Reworking a helical minibinder for NrdH-redoxin

The starting design was an 89-residue minibinder that rested its second and third helices against NrdH-redoxin, a small redox protein from Actinomycetes. Every structure and binding outcome here was predicted by computer, and none was measured in an experiment.

Target sequence: MVAKTSHERGLRTVDSVTETNESPGARVLLLGRPGCHLCDDARAVVAAVCAELGVGWTERSIDGDPELQRRYGEQIPVTFVDGAQHDFWRVDADRLRRALTGAL

Starting binder sequence: ESLMGLLRHLRRAERVAKRLLRRVKARDWRGNPKLRRLVNLLGNAIDVAVEFREMIENGIPPSEQKLRWMRALVRVFRRIEREARRELQ

Here is the predicted structure of the unmutated complex.
Amino acid sequence: MVAKTSHERGLRTVDSVTETNESPGARVLLLGRPGCHLCDDARAVVAAVCAELGVGWTERSIDGDPELQRRYGEQIPVTFVDGAQHDFWRVDADRLRRALTGAL
Amino acid sequence: ESLMGLLRHLRRAERVAKRLLRRVKARDWRGNPKLRRLVNLLGNAIDVAVEFREMIENGIPPSEQKLRWMRALVRVFRRIEREARRELQ
């Protein structure tokens, strides 16, 4: 697990995921987990819309975080836009585009 | 729980959520992060409920996986509706 010695790396299994977003434009977060078929579909939509709009995004697994599992486990995949939950189970490209272009 | 009972729960939840969504949108919701989140979540839950209802109305029976999602959606509605009522007080 864990911290092997130093903590370098990136990643985990766990862990996980790097949660760090090195781009200041990462406005969309997709919460999912490995083996989740709906997450694959949601990821495809998020990636396409974000590429169209030049917006950064990242993905995180809930598997290493009991609080996320408790809060969102029945709703995954969950998308967040600018820190606010946007959608659950699915992502509609038009709704995501509107959220990112300031209609909200 | 029978399919018809589940559909009655979802139809009620859809109606309540639509009413709550109108009430949230009557406020200055765009300037309020909590209200913006509620608009997104209420809208998304309503859209999913409409899809399930239309599928069944078009004669497509739900698979076992869809039944699990419909039951989970009822619970998601209850959670979002409680939050919306709290913010509207």
């Amino acid at each position: 697990m864990v911290a092997k010695t130093s903590h370098e790396r990136g990643l985990r299994t766990v862990d996980s995921v790097t949660e760090t977003n090195e781009s200041p434009g990462a406005r969309v977060l997709l919460l999912g987990r490995p083996g989740c078929h709906l997450c694959d579909d949601a990821r495809a939509v998020v990636a396409a819309v974000c590429a169209e709009l030049g917006v950064g995004w990242t993905e995180r697994s809930i598997d290493g975080d009991p609080e996320l599992q408790r809060r969102y486990g029945e709703q995954i995949p969950v998308t967040f836009v600018d820190g606010a939950q946007h959608d659950f189970w699915r992502v509609d490209a038009d709704r995501l585009r509107r959220a990112l272009t300031g209609a909200l | 729980e029978s399919l018809m009972g589940l559909l009655r729960h979802l139809r009620r939840a859809e109606r309540v959520a639509k009413r709550l969504l109108r009430r949230v949108k009557a406020r200055d919701w765009r300037g309020n992060p909590k209200l913006r989140r509620l608009v997104n979540l209420l809208g998304n839950a309503i859209d999913v409920a409409v899809e399930f209802r239309e599928m069944i109305e078009n004669g497509i029976p739900p698979s076992e996986q869809k039944l699990r999602w419909m039951r989970a959606l009822v619970r998601v509605f209850r959670r979002i509706e409680r939050e919306a009522r709290r913010e509207l007080q």

Helix 2 of the binder followed a target strand. Binder L41 lay against target Q85, binder N40 against target H86, and binder N44 hydrogen bonded to target D87. Farther along, the target's aromatic F88 and W89 met a hydrophobic patch formed by binder A45 and V48 on helix 2 and W69, A72, L73 and V76 on helix 3. Around this patch, binder D47, E51 and R75 made salt bridges to target R95, R90 and E74, respectively.

Each trial made one or more swaps in the template, meaning the best binder up to that point.

Trial 1 made R36K/R37E on helix 2, where R36 had only grazed target L104, and R37 target A84 and Q85. The pair was predicted to be harmless but no improvement, and was not kept. Binder K36 found no lasting partner, while E37 rested on target Q85. The tolerated charge reversal suggested that position 37 did not need to be positive.

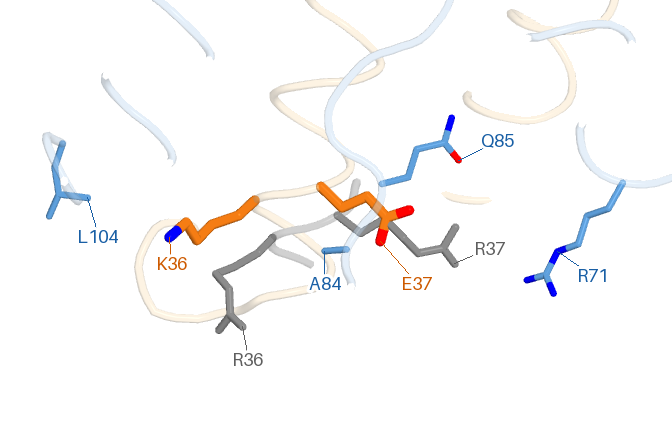
R36K/R37E near target A84, Q85 and L104, with old side chains in gray, new ones in orange and target residues in blue. These views use one predicted model apiece and draw its polar contacts as dashes; the discussion ignores those that don't recur across predictions.

Trial 2 combined D47I/V76W, replacing the aspartate paired with target R95 and a valine that touched target F88. These swaps were expected to hurt, and the template stayed. The variant could not be placed reliably on the target. Tryptophan may have been too bulky beside target F88, though its effect could not be separated from that of D47I.

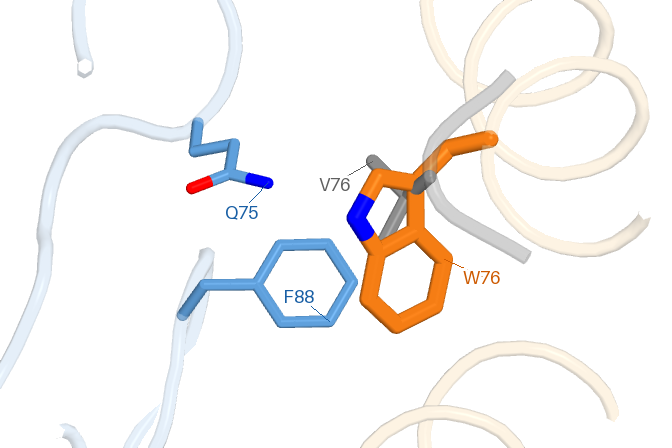
V76W beside target Q75 and F88.

In trial 3, D47W/W69Y changed the same aspartate along with a helix 3 tryptophan that lay against target L38 and W89. The result was expected to be neither a stronger nor a weaker binder, and was set aside. Binder W47 touched target R90, V91 and D92, Y69 kept the old partners, and binder R37 gained a hydrogen bond to target Q85. The salt bridge to target R95 therefore looked replaceable.

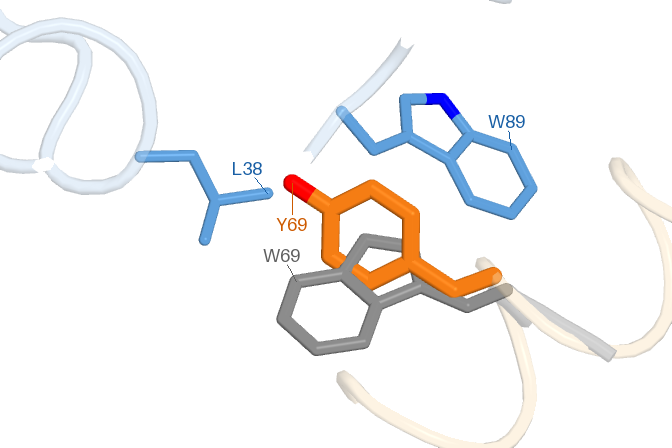
W69Y with target L38 and W89.

Trial 4 introduced R37N/L73V. The arginine had brushed target A84 and Q85, and the leucine had pressed against target F88 and W89. The combination was predicted to be harmful and was dropped. No dependable bound arrangement emerged. A shorter valine might have left a gap by the target's rings, but either swap could have contributed.

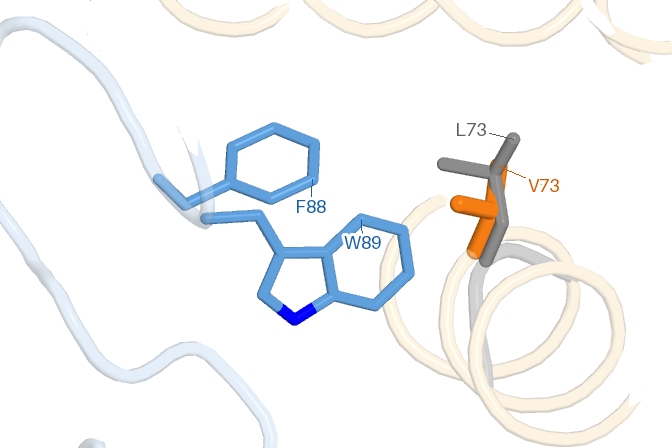
L73V by target F88 and W89, with the variant overlaid on the template's pose.

Trial 5 tested W69F alone, at the residue contacting target L38 and W89. This swap was expected to help, and it entered the template. Phenylalanine kept the same partners. Elsewhere, binder R36 settled against target L104, and binder D47 lost its salt bridge to target R95. The smaller ring may have fitted more comfortably, but the contacts did not clearly explain the gain.

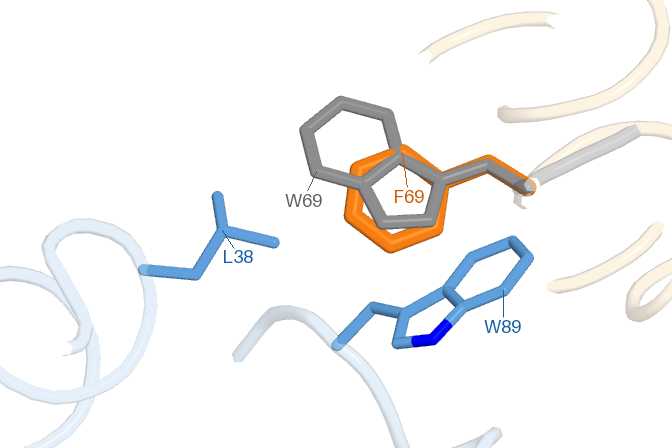
W69F next to target L38 and W89, with the previous binder overlaid on the variant's pose.

Trial 6 made V48A/A72Q. Both original residues touched target W89, and the alanine also met target E74. The variant was expected to be a much weaker binder and was discarded. It had no trustworthy placement on the target. Trimming the valine could have removed hydrophobic contact, while glutamine could have crowded a space suited to alanine.

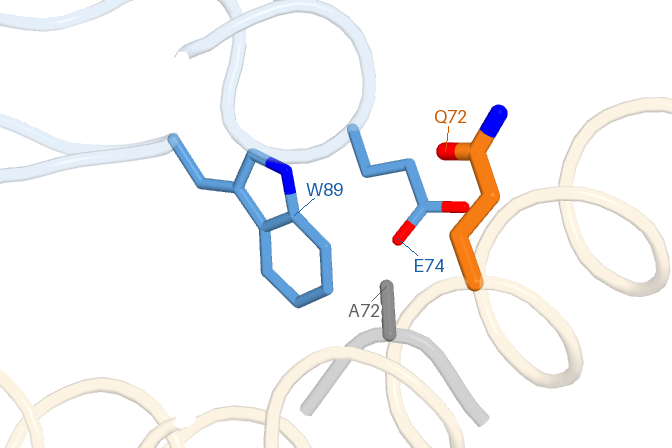
A72Q alongside target E74 and W89.

Trial 7 brought in N40W/N44K. Binder N40 had hydrogen bonded to target H86 and touched target R95, while binder N44 had hydrogen bonded to target D87 and the backbone of target F88. Together the swaps were predicted to be very harmful, so neither was retained. The binding geometry was left uncertain. Lost hydrogen bonds along the strand, or the bulk of tryptophan, may have been responsible.

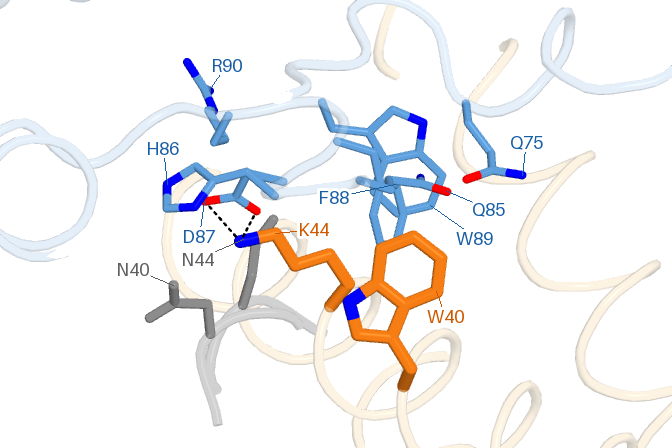
N40W/N44K near target Q85, H86, D87 and F88.

Trial 8 made F52N, at a helix 2 residue with no persistent contact with the target. It was expected to hurt badly, and the template kept its phenylalanine. No convincing complex was found, and direct contacts could not explain the loss. The ring may have supported the binder's own fold, holding the helices in a way that a small polar residue could not.

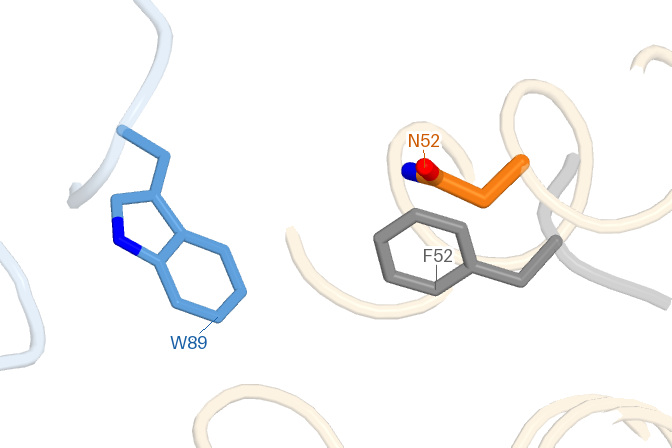
F52N shown with target W89.

Trial 9 paired R37T/N44R. The old arginine had only skimmed target A84 and Q85, whereas the asparagine had bonded to target D87 and the F88 backbone. This design was expected to be a much stronger binder and became the template. Binder T37 hydrogen bonded to the backbone of target Q85. Binder R44 kept the backbone bond to target F88 and formed a salt bridge with target D87, despite lying near the positive target R95.

The binder also shifted. Its R36 and N40 gained hydrogen bonds to the backbones of target D82 and Q85, respectively, while contacts with target L104 and the salt bridge to target R90 were lost. A better polar match along the strand probably outweighed those losses, although neither swap could be credited alone.

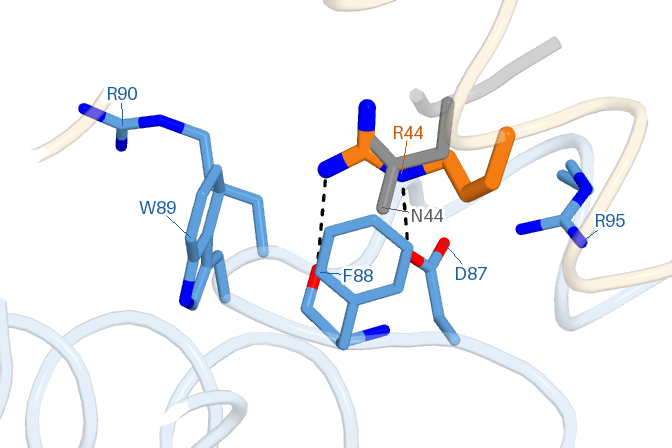
N44R among target D87, F88, W89, R90 and R95.

Trial 10 used F69Y to add a hydroxyl to the ring touching target L38 and W89. It was predicted to be harmless, with no advantage, so F69 remained. Tyrosine met the same residues, suggesting that the hydroxyl had room but little to offer.

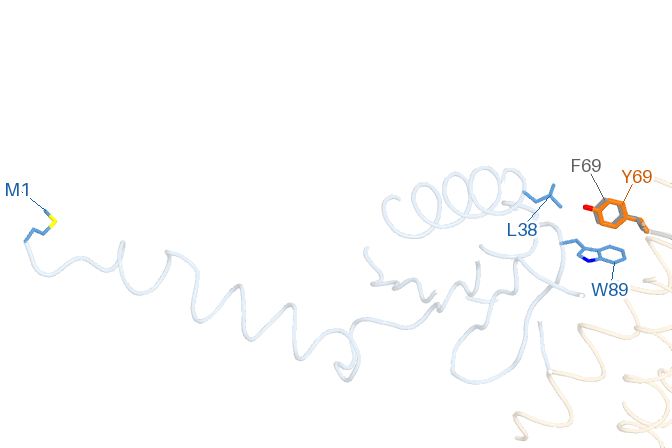
F69Y with target M1, L38 and W89.

In trial 11, N40F replaced an asparagine that bonded to the backbone of target Q85 and leaned on target H86. The swap was expected to hurt and was not adopted. Phenylalanine touched target L104 instead, and binder R36 lost its hold on target D82 and A84. A large nonpolar ring here probably disturbed the hydrogen bonding between helix and strand.

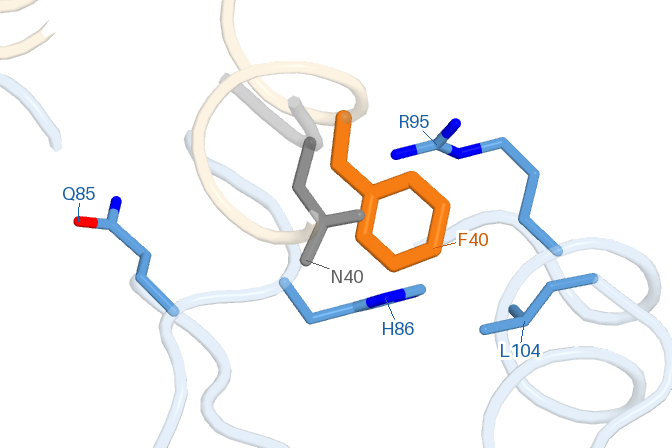
N40F near target Q85, H86, R95 and L104.

Trial 12 made F69W/R79Q on helix 3. The phenylalanine had contacted target L38 and W89, and the arginine had made only glancing contact with target R70, R71 and Q75. The pair was expected neither to help nor to hurt, leaving the template unchanged. Binder W69 kept the same partners, Q79 hydrogen bonded to target Q75, and nearby packing rearranged. Given trial 5, the swaps may have offset each other, or ring size may have mattered less in the shifted pose.

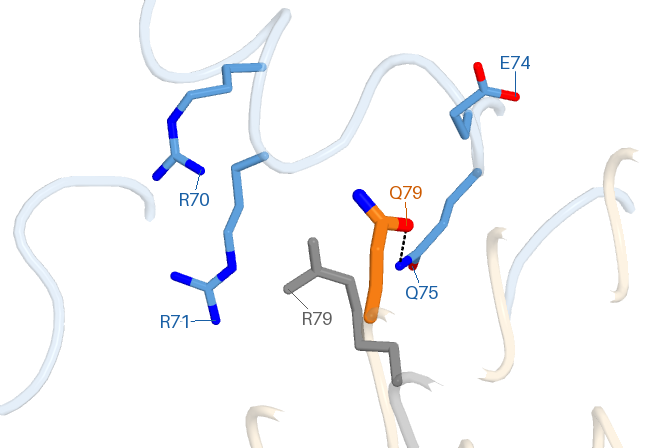
R79Q beside target R70, R71, E74 and Q75.

Trial 13 tried F69M, exchanging the ring against target L38 and W89 for a flexible chain. Methionine was predicted to be harmful and was not carried forward. It still reached target W89 but no longer L38, and binder R36 lost its backbone bond to target D82. Every aromatic residue tried here had spanned target L38 and W89, so a broad, rigid ring seemed to matter.

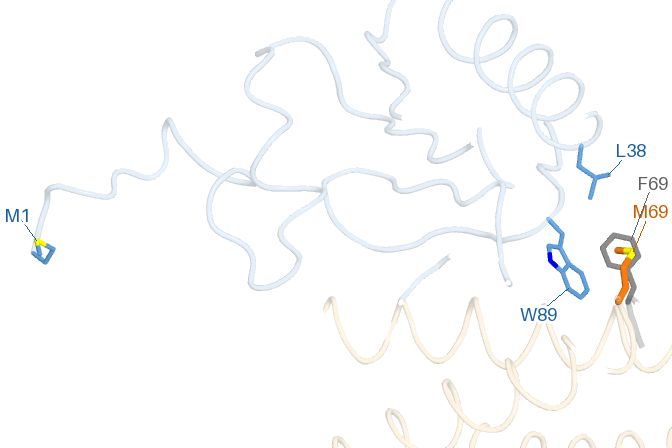
F69M alongside target M1, L38 and W89.

Trial 14 combined R36Q/L73F. The arginine had bonded to the backbone of target D82 and touched target A84, and the leucine had lain against target F88 and W89. The pair was predicted to be helpful, and both swaps joined the template. Binder Q36 retained only target A84, and binder F73 only target W89. However, binder N40 gained a hydrogen bond from its backbone to target R95, and binder V76 now met target E74 and Q75. The benefit may have come from a better overall seating, with each swap's share unknown.

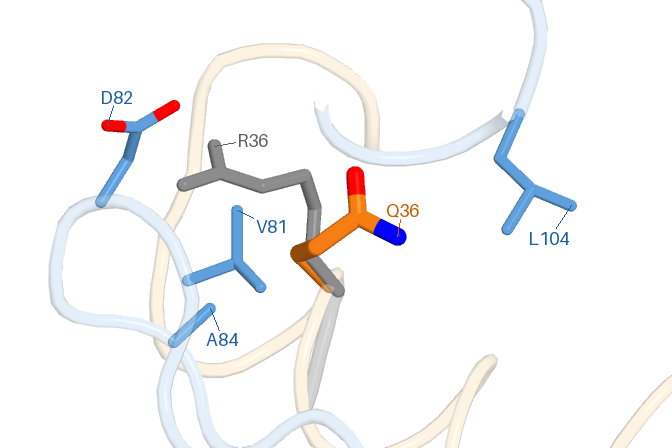
R36Q near target V81, D82, A84 and L104.

Trial 15 reversed a charge with E51K, at a glutamate that was again paired with target R90. The swap was predicted to be harmless, but brought no gain and was left out. Lysine had no stable partner, while binder R30 bonded to the backbone of target L104 and binder R44 touched target R95. The salt bridge apparently contributed little, or these contacts made up for it.

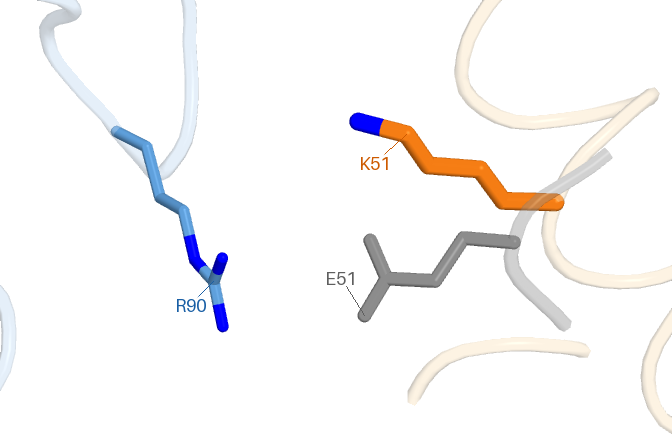
E51K with target R90.

Trial 16 made R44E. The arginine had paired with target D87 and bonded to the F88 backbone, close to the like charges of target R90 and R95. The variant was expected to be a far weaker binder, and the template stood. Glutamate did form salt bridges with target R90 and R95, but it gave up the arginine's bonds to the strand. Binder Q36 and N40 also lost contacts with target A84 and R95, respectively. Gripping the strand seemed to matter more than matching the nearby positive charges.

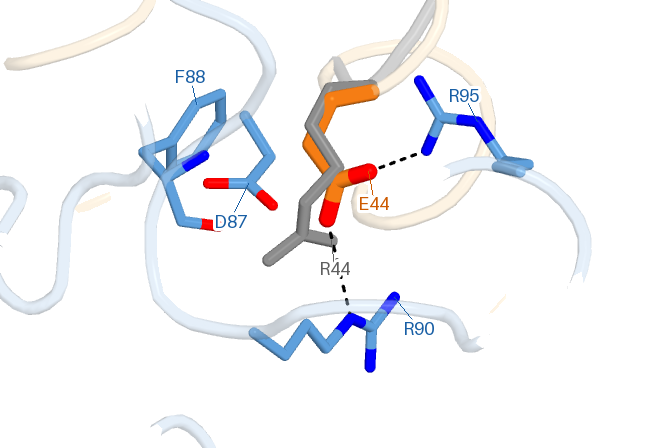
R44E among target D87, F88, R90 and R95, with the template overlaid on the variant's pose.

The best design overall came from trial 14 and carried R36Q/R37T/N44R/W69F/L73F. It was expected to be a much stronger binder than the starting design, and its interface was predicted with confidence.

Final binder sequence: ESLMGLLRHLRRAERVAKRLLRRVKARDWRGNPKLQTLVNLLGRAIDVAVEFREMIENGIPPSEQKLRFMRAFVRVFRRIEREARRELQ

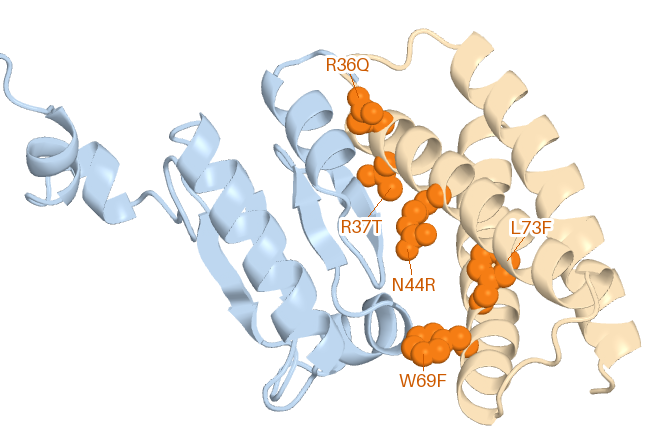
The final complex, with the target in pale blue, the binder in pale orange and side chains that differ from the start as orange spheres.

Along the target strand from Q85 to F88, the predictions favored polar binder side chains able to reach its backbone: threonine at 37, asparagine at 40 and arginine at 44, which also paired with target D87. Around target L38, F88 and W89, they favored a hydrophobic surface, with an aromatic ring at binder position 69 and compact residues at 48, 72 and 76. Phenylalanine at binder position 73 was favored together with glutamine at 36. The evidence for binder positions 36, 37, 48, 72, 73 and 76 came only from paired swaps.

The predictions argued against giving the binder a negative charge at 44, a bulky ring at 40 or methionine at 69, and against replacing its F52 with a small polar residue. The salt bridges from binder positions 47 and 51 appeared optional, so the predicted priority was to hydrogen bond to the target's strand while keeping its aromatic patch snugly covered.